# Mutating a minibinder against a MoaD/ThiS family protein

A phenylalanine stands on one strand of the target, a MoaD/ThiS family protein from Anaerolineaceae, beside leucines and a methionine and within a border of loops. The binder facing it was a three-helix protein of 72 residues. Nothing was measured in a lab: all structures and outcomes were computed.

Target sequence: MNKKPVINVRFFSHLKDKAGVDAISMEIAPNSTIADLKQQIIAAYPALDTHLTNILILINSQIAIDEDVIPDDCTVSFMTPIGGG

Starting binder: QNFELPISAIIDFYIEARKEEGEKMSKKEAIKAFIKNIKERRDYYKKNGKSESSIRFLEELIEALEEELKKQ

Backbone model:
């Protein structure tokens, strides 16, 4: 398999401000989990370090958790329900 | 507080995600759909032995959304 999946990532609430963008496209390894994606996001956007725990996550429109595997060609949306952190 | 942002912001988040998939929903429709989605995923996660803290978070979210639905 020579081609990595590509996904869209969207940031809501104060995560958008921390990232400096509201949406990005990312190549991910096949069978990446949400947890793996979070590490990849932090590597690219260090300001998000510590801000991706205990947050709301959707894969497309379906609630997700860190252990979920990310399908190809989807949108992963992140929102903190906690305003200060 | 588990949900420092107002529950309305969490509902808007879901509405935006459904809009990205081409679905336009009223607030009441969105709350019902989100509750259904979360319950289905919670049941799946329980069956597959996923993190109890993640499941508890989803159950708290369900309760908050159900309370908001009563106000609609």
């Amino acid at each position: 398999m020579n081609k990595k999946p590509v996904i869209n990532v969207r940031f809501f609430s104060h995560l958008k401000d921390k990232a400096g963008v509201d949406a990005i496209s990312m190549e991910i390894a096949p069978n990446s989990t949400i947890a793996d994606l979070k590490q990849q996001i932090i590597a690219a956007y260090p300001a998000l370090d510590t801000h991706l725990t205990n947050i709301l996550i959707l894969i497309n429109s379906q609630i997700a958790i860190d252990e979920d595997v990310i399908p190809d060609d989807c949108t992963v949306s992140f929102m903190t329900p906690i305003g200060g952190g | 507080q588990n949900f420092e942002l107002p529950i309305s912001a969490i509902i808007d988040f879901y509405i935006e995600a459904r809009k990205e998939e081409g679905e336009k929903m009223s607030k009441k429709e969105a709350i019902k759909a989100f509750i259904k989605n979360i319950k289905e995923r919670r049941d799946y996660y329980k069956k597959n032995g996923k993190s109890e803290s993640s499941i508890r978070f989803l159950e708290e979210l369900i309760e908050a959304l159900e309370e908001e639905l009563k106000k609609q």

Each variant was made from the working design, the best so far, and compared with it. Residues belong to the binder unless marked as the target's.

## Variant 1: K32E+S54N

K32, on helix 2, had no lasting target contact, and S54, on helix 3, grazed target I65. Predicted affinity was essentially unchanged, so the starting binder remained the working design. N54 settled against target I65, without evident benefit. E32 stayed out of contact, which probably made its charge reversal harmless.

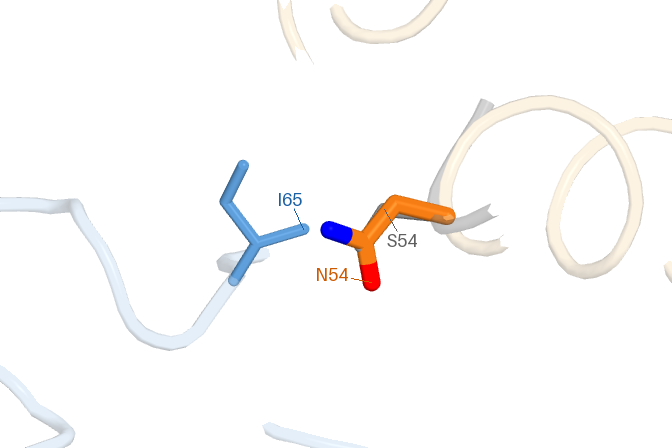
S54N near target I65, with the old side chain in gray, the new one in orange and target residues in blue. In every panel, a dashed line is a polar contact in that particular model; the discussion ignores those that don't recur across predictions.

## Variant 2: R41G+Y45R

On helix 2, R41 lay against target Q62 and I63 and formed a salt bridge with target D68. Y45 touched target I65 and hydrogen-bonded to the same aspartate. The pair lowered predicted affinity and was discarded. G41 only brushed target I63, while R45 kept target I65. Despite its positive charge, the new arginine did not engage target D68, and leaving that carboxylate without these partners was a likely cost.

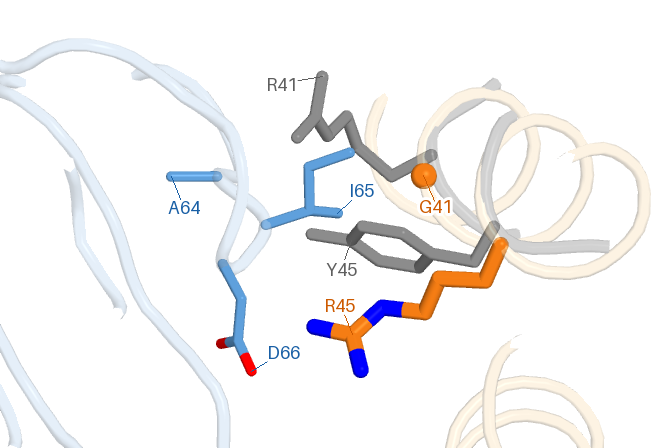
Y45R and R41G near target A64, I65 and D66, with the old binder laid onto the new pose.

## Variant 3: F13H+R41S

F13, on helix 1, rested among target F12, L56, L58, S77, F78 and M79, while R41 bridged to target D68. Predicted affinity came out far lower, and neither mutation was kept. H13 reached only target F12 and M79, and S41 only target I63. The backbone hydrogen bonds from E4 and L5 to target P81 also vanished. Smaller and more polar, histidine probably suited the greasy patch poorly, though the lost salt bridge could share the blame.

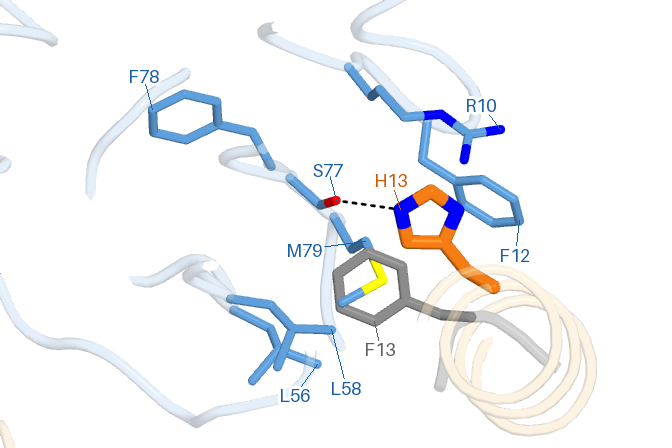
F13H among target R10, F12, L56, L58, S77, F78 and M79.

## Variant 4: L5F+I10V

L5, in the N-terminal loop, touched target P81 and shared a backbone hydrogen bond with it. I10, on helix 1, contacted target L56. Predicted affinity was higher, and this became the working design. V10 touched both target L56 and M79. F5 had no stable contact, and E4 lost its grip, but P6 now met target P81 and I82. The smaller valine may have let this end reseat, although the mutations' effects could not be separated.

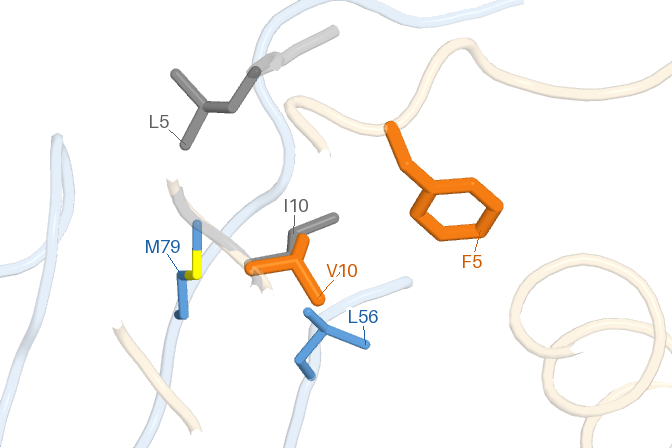
L5F and I10V with target L56 and M79, the old binder laid onto the new pose.

## Variant 5: E4G+A17V

E4 now only skimmed target P81 and I82, and A17, on helix 1, touched target S61. With predicted affinity about level, the working design stayed. G4 made no persistent contact, whereas V17 extended to target F12 and L58. Meanwhile, F13 lost target F78 and Y14 lost target S61, perhaps offsetting the added hydrophobic contact.

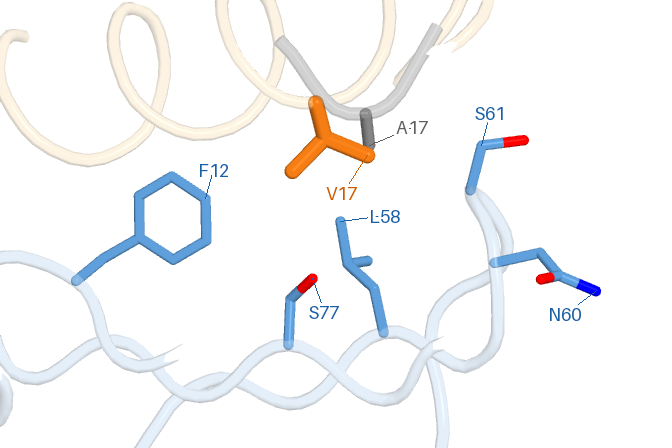
A17V with target F12, L58, N60, S61 and S77.

## Variant 6: K32E+S51P

K32 was away from the interface, and S51, in the loop after helix 2, lightly touched target E67. Predicted affinity hardly moved, and the pair was set aside. E32 again contacted nothing on the target. P51 leaned on target E67 as K50 let go of it, apparently an even exchange.

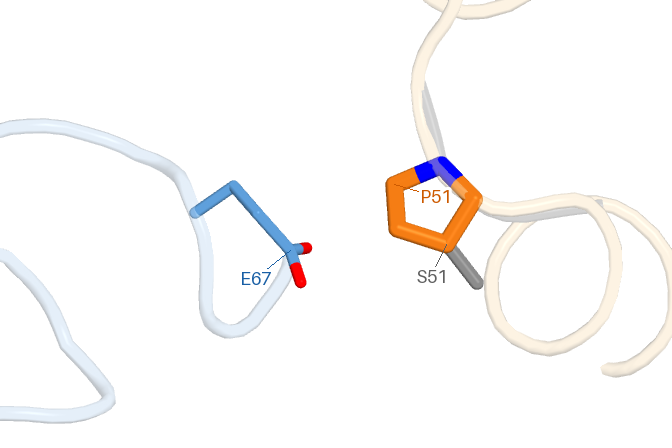
S51P beside target E67.

## Variant 7: A17V+S51P

A17 sat against target S61, and S51 at the fringe of target E67. The combination left predicted affinity much as before and was not adopted. V17 again added target F12 and L58, and P51 met target E67. Losses at F13 and Y14 recurred, and E16 gave up a salt bridge with target R10, so gains and losses may have balanced.

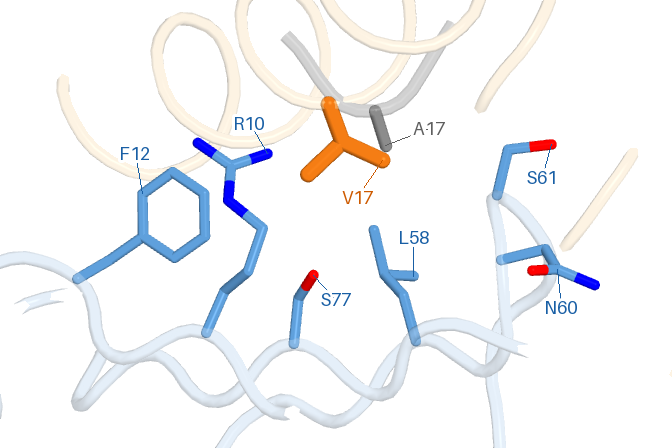
A17V amid target R10, F12, L58, N60, S61 and S77.

## Variant 8: E16Q+F34V

E16, on helix 1, paired with target R10 and touched target F12. F34, on helix 2, covered target L58 and I63. Much lower predicted affinity ruled this variant out. Neither new residue held a target contact. Glutamine lacks the charge for a salt bridge, but variant 7 had lost that bridge without harm, so valine's short reach seemed the likelier problem.

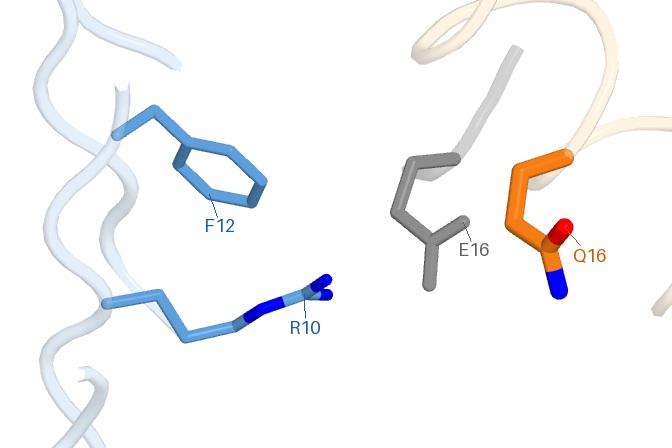
E16Q near target R10 and F12.

## Variant 9: F13L+N37L

F13 spanned the hydrophobic strands, while N37, on helix 2, touched target Q62 and hydrogen-bonded to the backbone of target I63. Predicted affinity was sharply lower, leaving the working design in place. L13 retained target F12, L58 and M79 but lost target L56, S77 and F78. L37 touched target Q62 and I63 without the hydrogen bond. Hydrophobicity alone apparently could not replace a broad ring, a polar amide, or both.

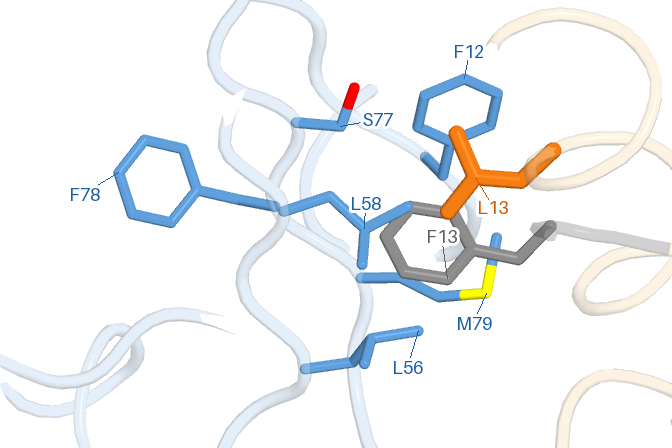
F13L with target F12, L56, L58, S77, F78 and M79.

## Variant 10: P6N+A17V

P6, in the N-terminal loop, rested on target P81 and I82, and A17 on target S61. The result was higher predicted affinity, and both mutations were carried forward. N6 formed a backbone hydrogen bond with target P81, and V17 touched target L58 and S61. F5 gained target I82, V10 target P81, and F34 target L56. Unlike proline, asparagine has a backbone NH to donate. Since A17V had been neutral in other pairs, P6N was the likelier contributor, though it was never tried alone.

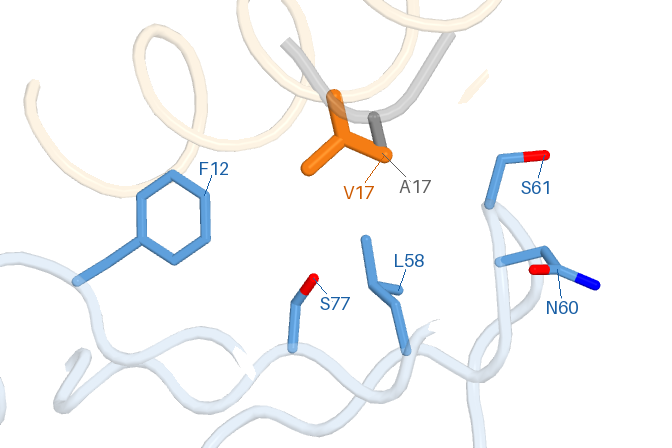
A17V alongside target F12, L58, N60, S61 and S77.

## Variant 11: F5M+F13V

F5 by now lay on target P81 and I82, and F13 still covered the central strands. This variant had lower predicted affinity and was dropped. M5 just grazed target P81, V13 kept only target F12 and M79, and V10 lost target L56. Removing both rings probably left too little nonpolar surface buried.

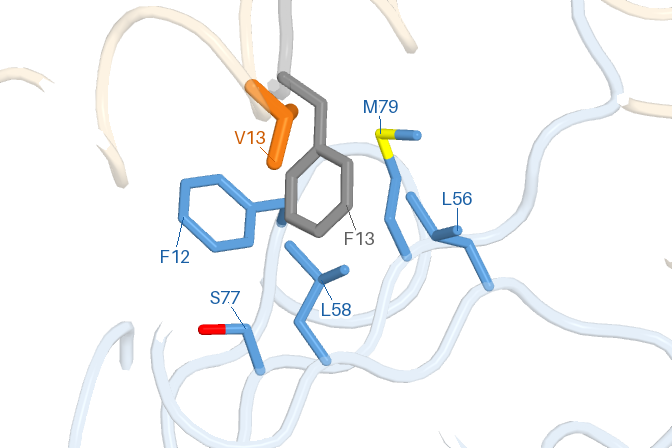
F13V facing target F12, L56, L58, S77 and M79.

## Variant 12: E4G+E21A

E4 shared a backbone hydrogen bond with target G83, and E21, on helix 1, hydrogen-bonded to target S61, including its backbone. Predicted affinity held steady, and so did the working design. G4 preserved its bond, which needed no side chain. A21 hardly reached target S61, suggesting that the glutamate's bonds added little, perhaps because water competed for them.

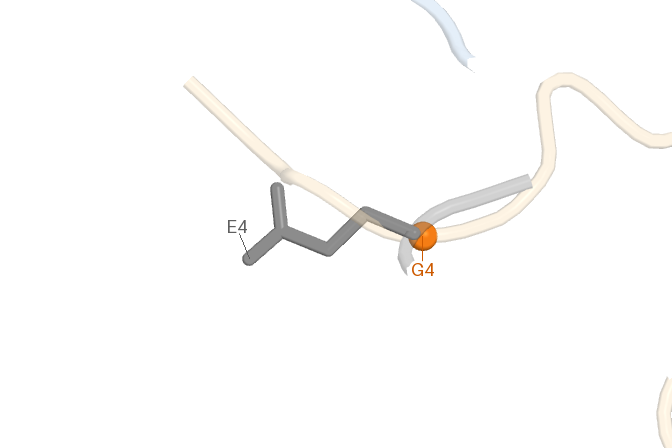
E4G, with no target residue close enough to be drawn.

## Variant 13: V10F+Y45M

V10 touched target L56, M79 and P81. Y45 lay against target I65 and hydrogen-bonded to target D68 and the backbone of target I63. The predicted affinity was far lower, and the pair was rejected. F10 added target T80, but F34 lost target L58 and I63, as though the extra bulk had shifted the binder. M45, lacking a hydroxyl, kept only target I65. Either change could have been costly.

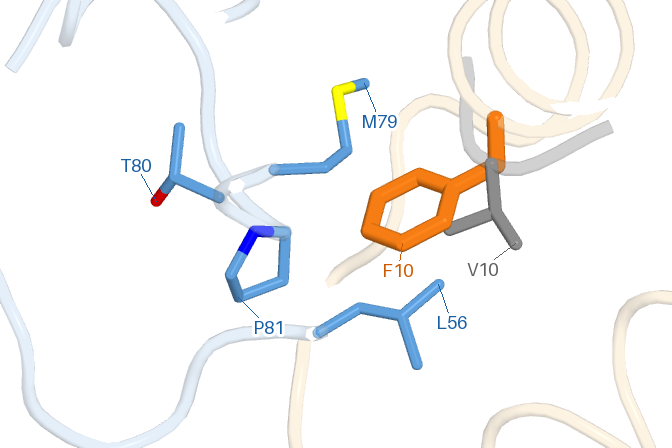
V10F against target L56, M79, T80 and P81.

## Variant 14: F34I+L58I

F34 contacted target L56, L58 and I63, and the binder's own L58, on helix 3, also met target I63. Predicted affinity fell below that of the working design, which was retained. I34 had no consistent target contact, and I58 only brushed target I63. Like valine earlier, isoleucine seemed too short at position 34, although the change at 58 may have contributed.

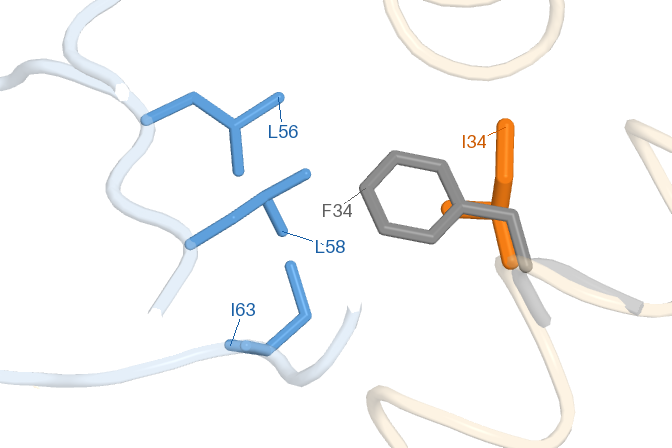
F34I opposite target L56, L58 and I63.

## Variant 15: A9L+Y45R

A9, on helix 1, faintly touched target M79, while Y45 bonded to target I63 and D68. Predicted affinity was much lower, so neither mutation advanced. L9 gained contact with target M79, but R45 kept only target I65. K50 lost target I65 and E67, and S51 its backbone bond to target E67. Replacing the tyrosine probably loosened this edge, though a cost from A9L could not be excluded.

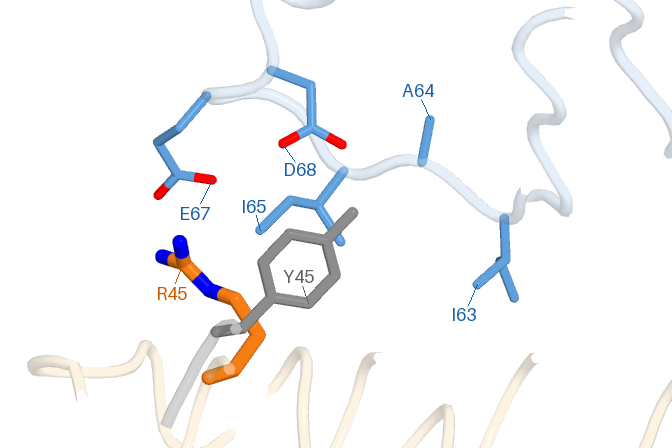
Y45R near target I63, A64, I65, E67 and D68.

## Variant 16: F3Y+E20D

F3, in the N-terminal loop, touched target I82, and E20, on helix 1, formed a salt bridge with target R10. There was no clear shift in predicted affinity, and the pair was not kept. Y3 and D20 preserved those contacts, presumably because the ring and the negative charge both survived.

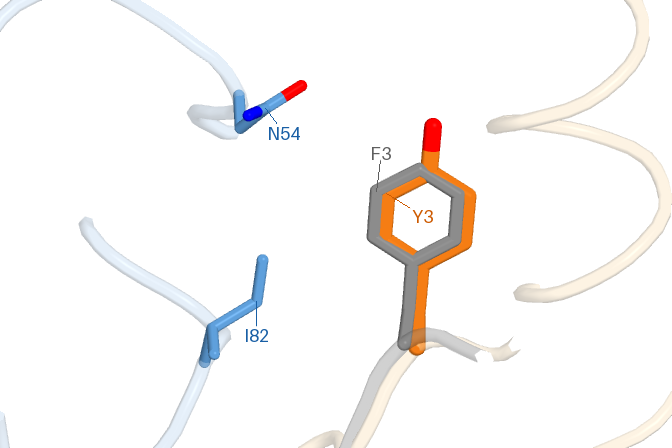
F3Y near target N54 and I82.

## Variant 17: V17I+K50R

V17 touched target L58 and S61, and K50, in the loop after helix 2, touched target I65 and E67. Predicted affinity was similar, so the working design stood. I17 added target F12 while E16 lost it, R50 formed a salt bridge with target E67, and E16 regained one with target R10. These contacts did not explain the lack of improvement.

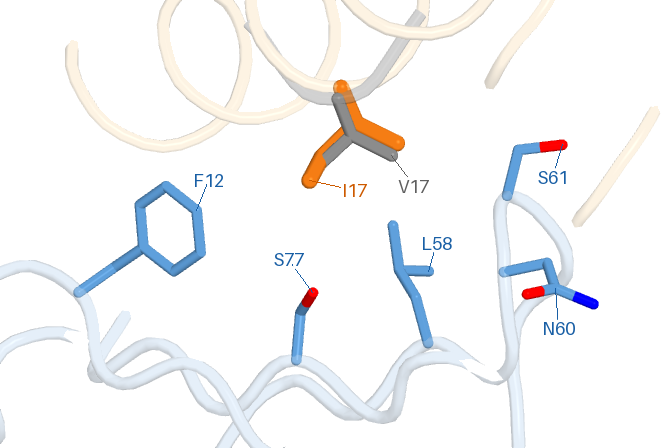
V17I with target F12, L58, N60, S61 and S77.

## The final design

The best design was variant 10, carrying L5F+P6N+I10V+A17V. Its predicted affinity was far higher than the starting binder's, and its interface was modelled with confidence.

Final binder: QNFEFNISAVIDFYIEVRKEEGEKMSKKEAIKAFIKNIKERRDYYKKNGKSESSIRFLEELIEALEEELKKQ

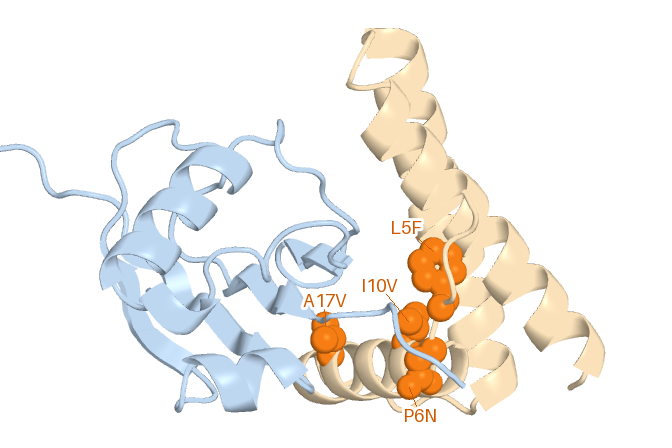
The final complex, with the target in pale blue, the binder in pale orange and side chains that differ from the start as orange spheres.

## What this target wants from a binder

Because mutations came in pairs, preferences at single positions are inferences. The predictions favored phenylalanine at binder positions 13 and 34, covering target F12, L56, L58, I63 and M79. They also favored a compact hydrophobic residue at 10 and an N-terminal loop, with F5 and N6, that could touch target I82 and bond backbone to backbone with target P81. On the polar side, they favored N37 bonding to the target backbone, and R41 and Y45 engaging target D68.

Positions 3, 4, 17, 20, 21, 32, 50, 51 and 54 tolerated the substitutions tried, and extra contacts there did not reliably raise predicted affinity. The predictions argued against smaller side chains at 13 or 34, against removing the partners of target D68 and, less certainly, against a bulky ring at 10 or a nonpolar residue at 37.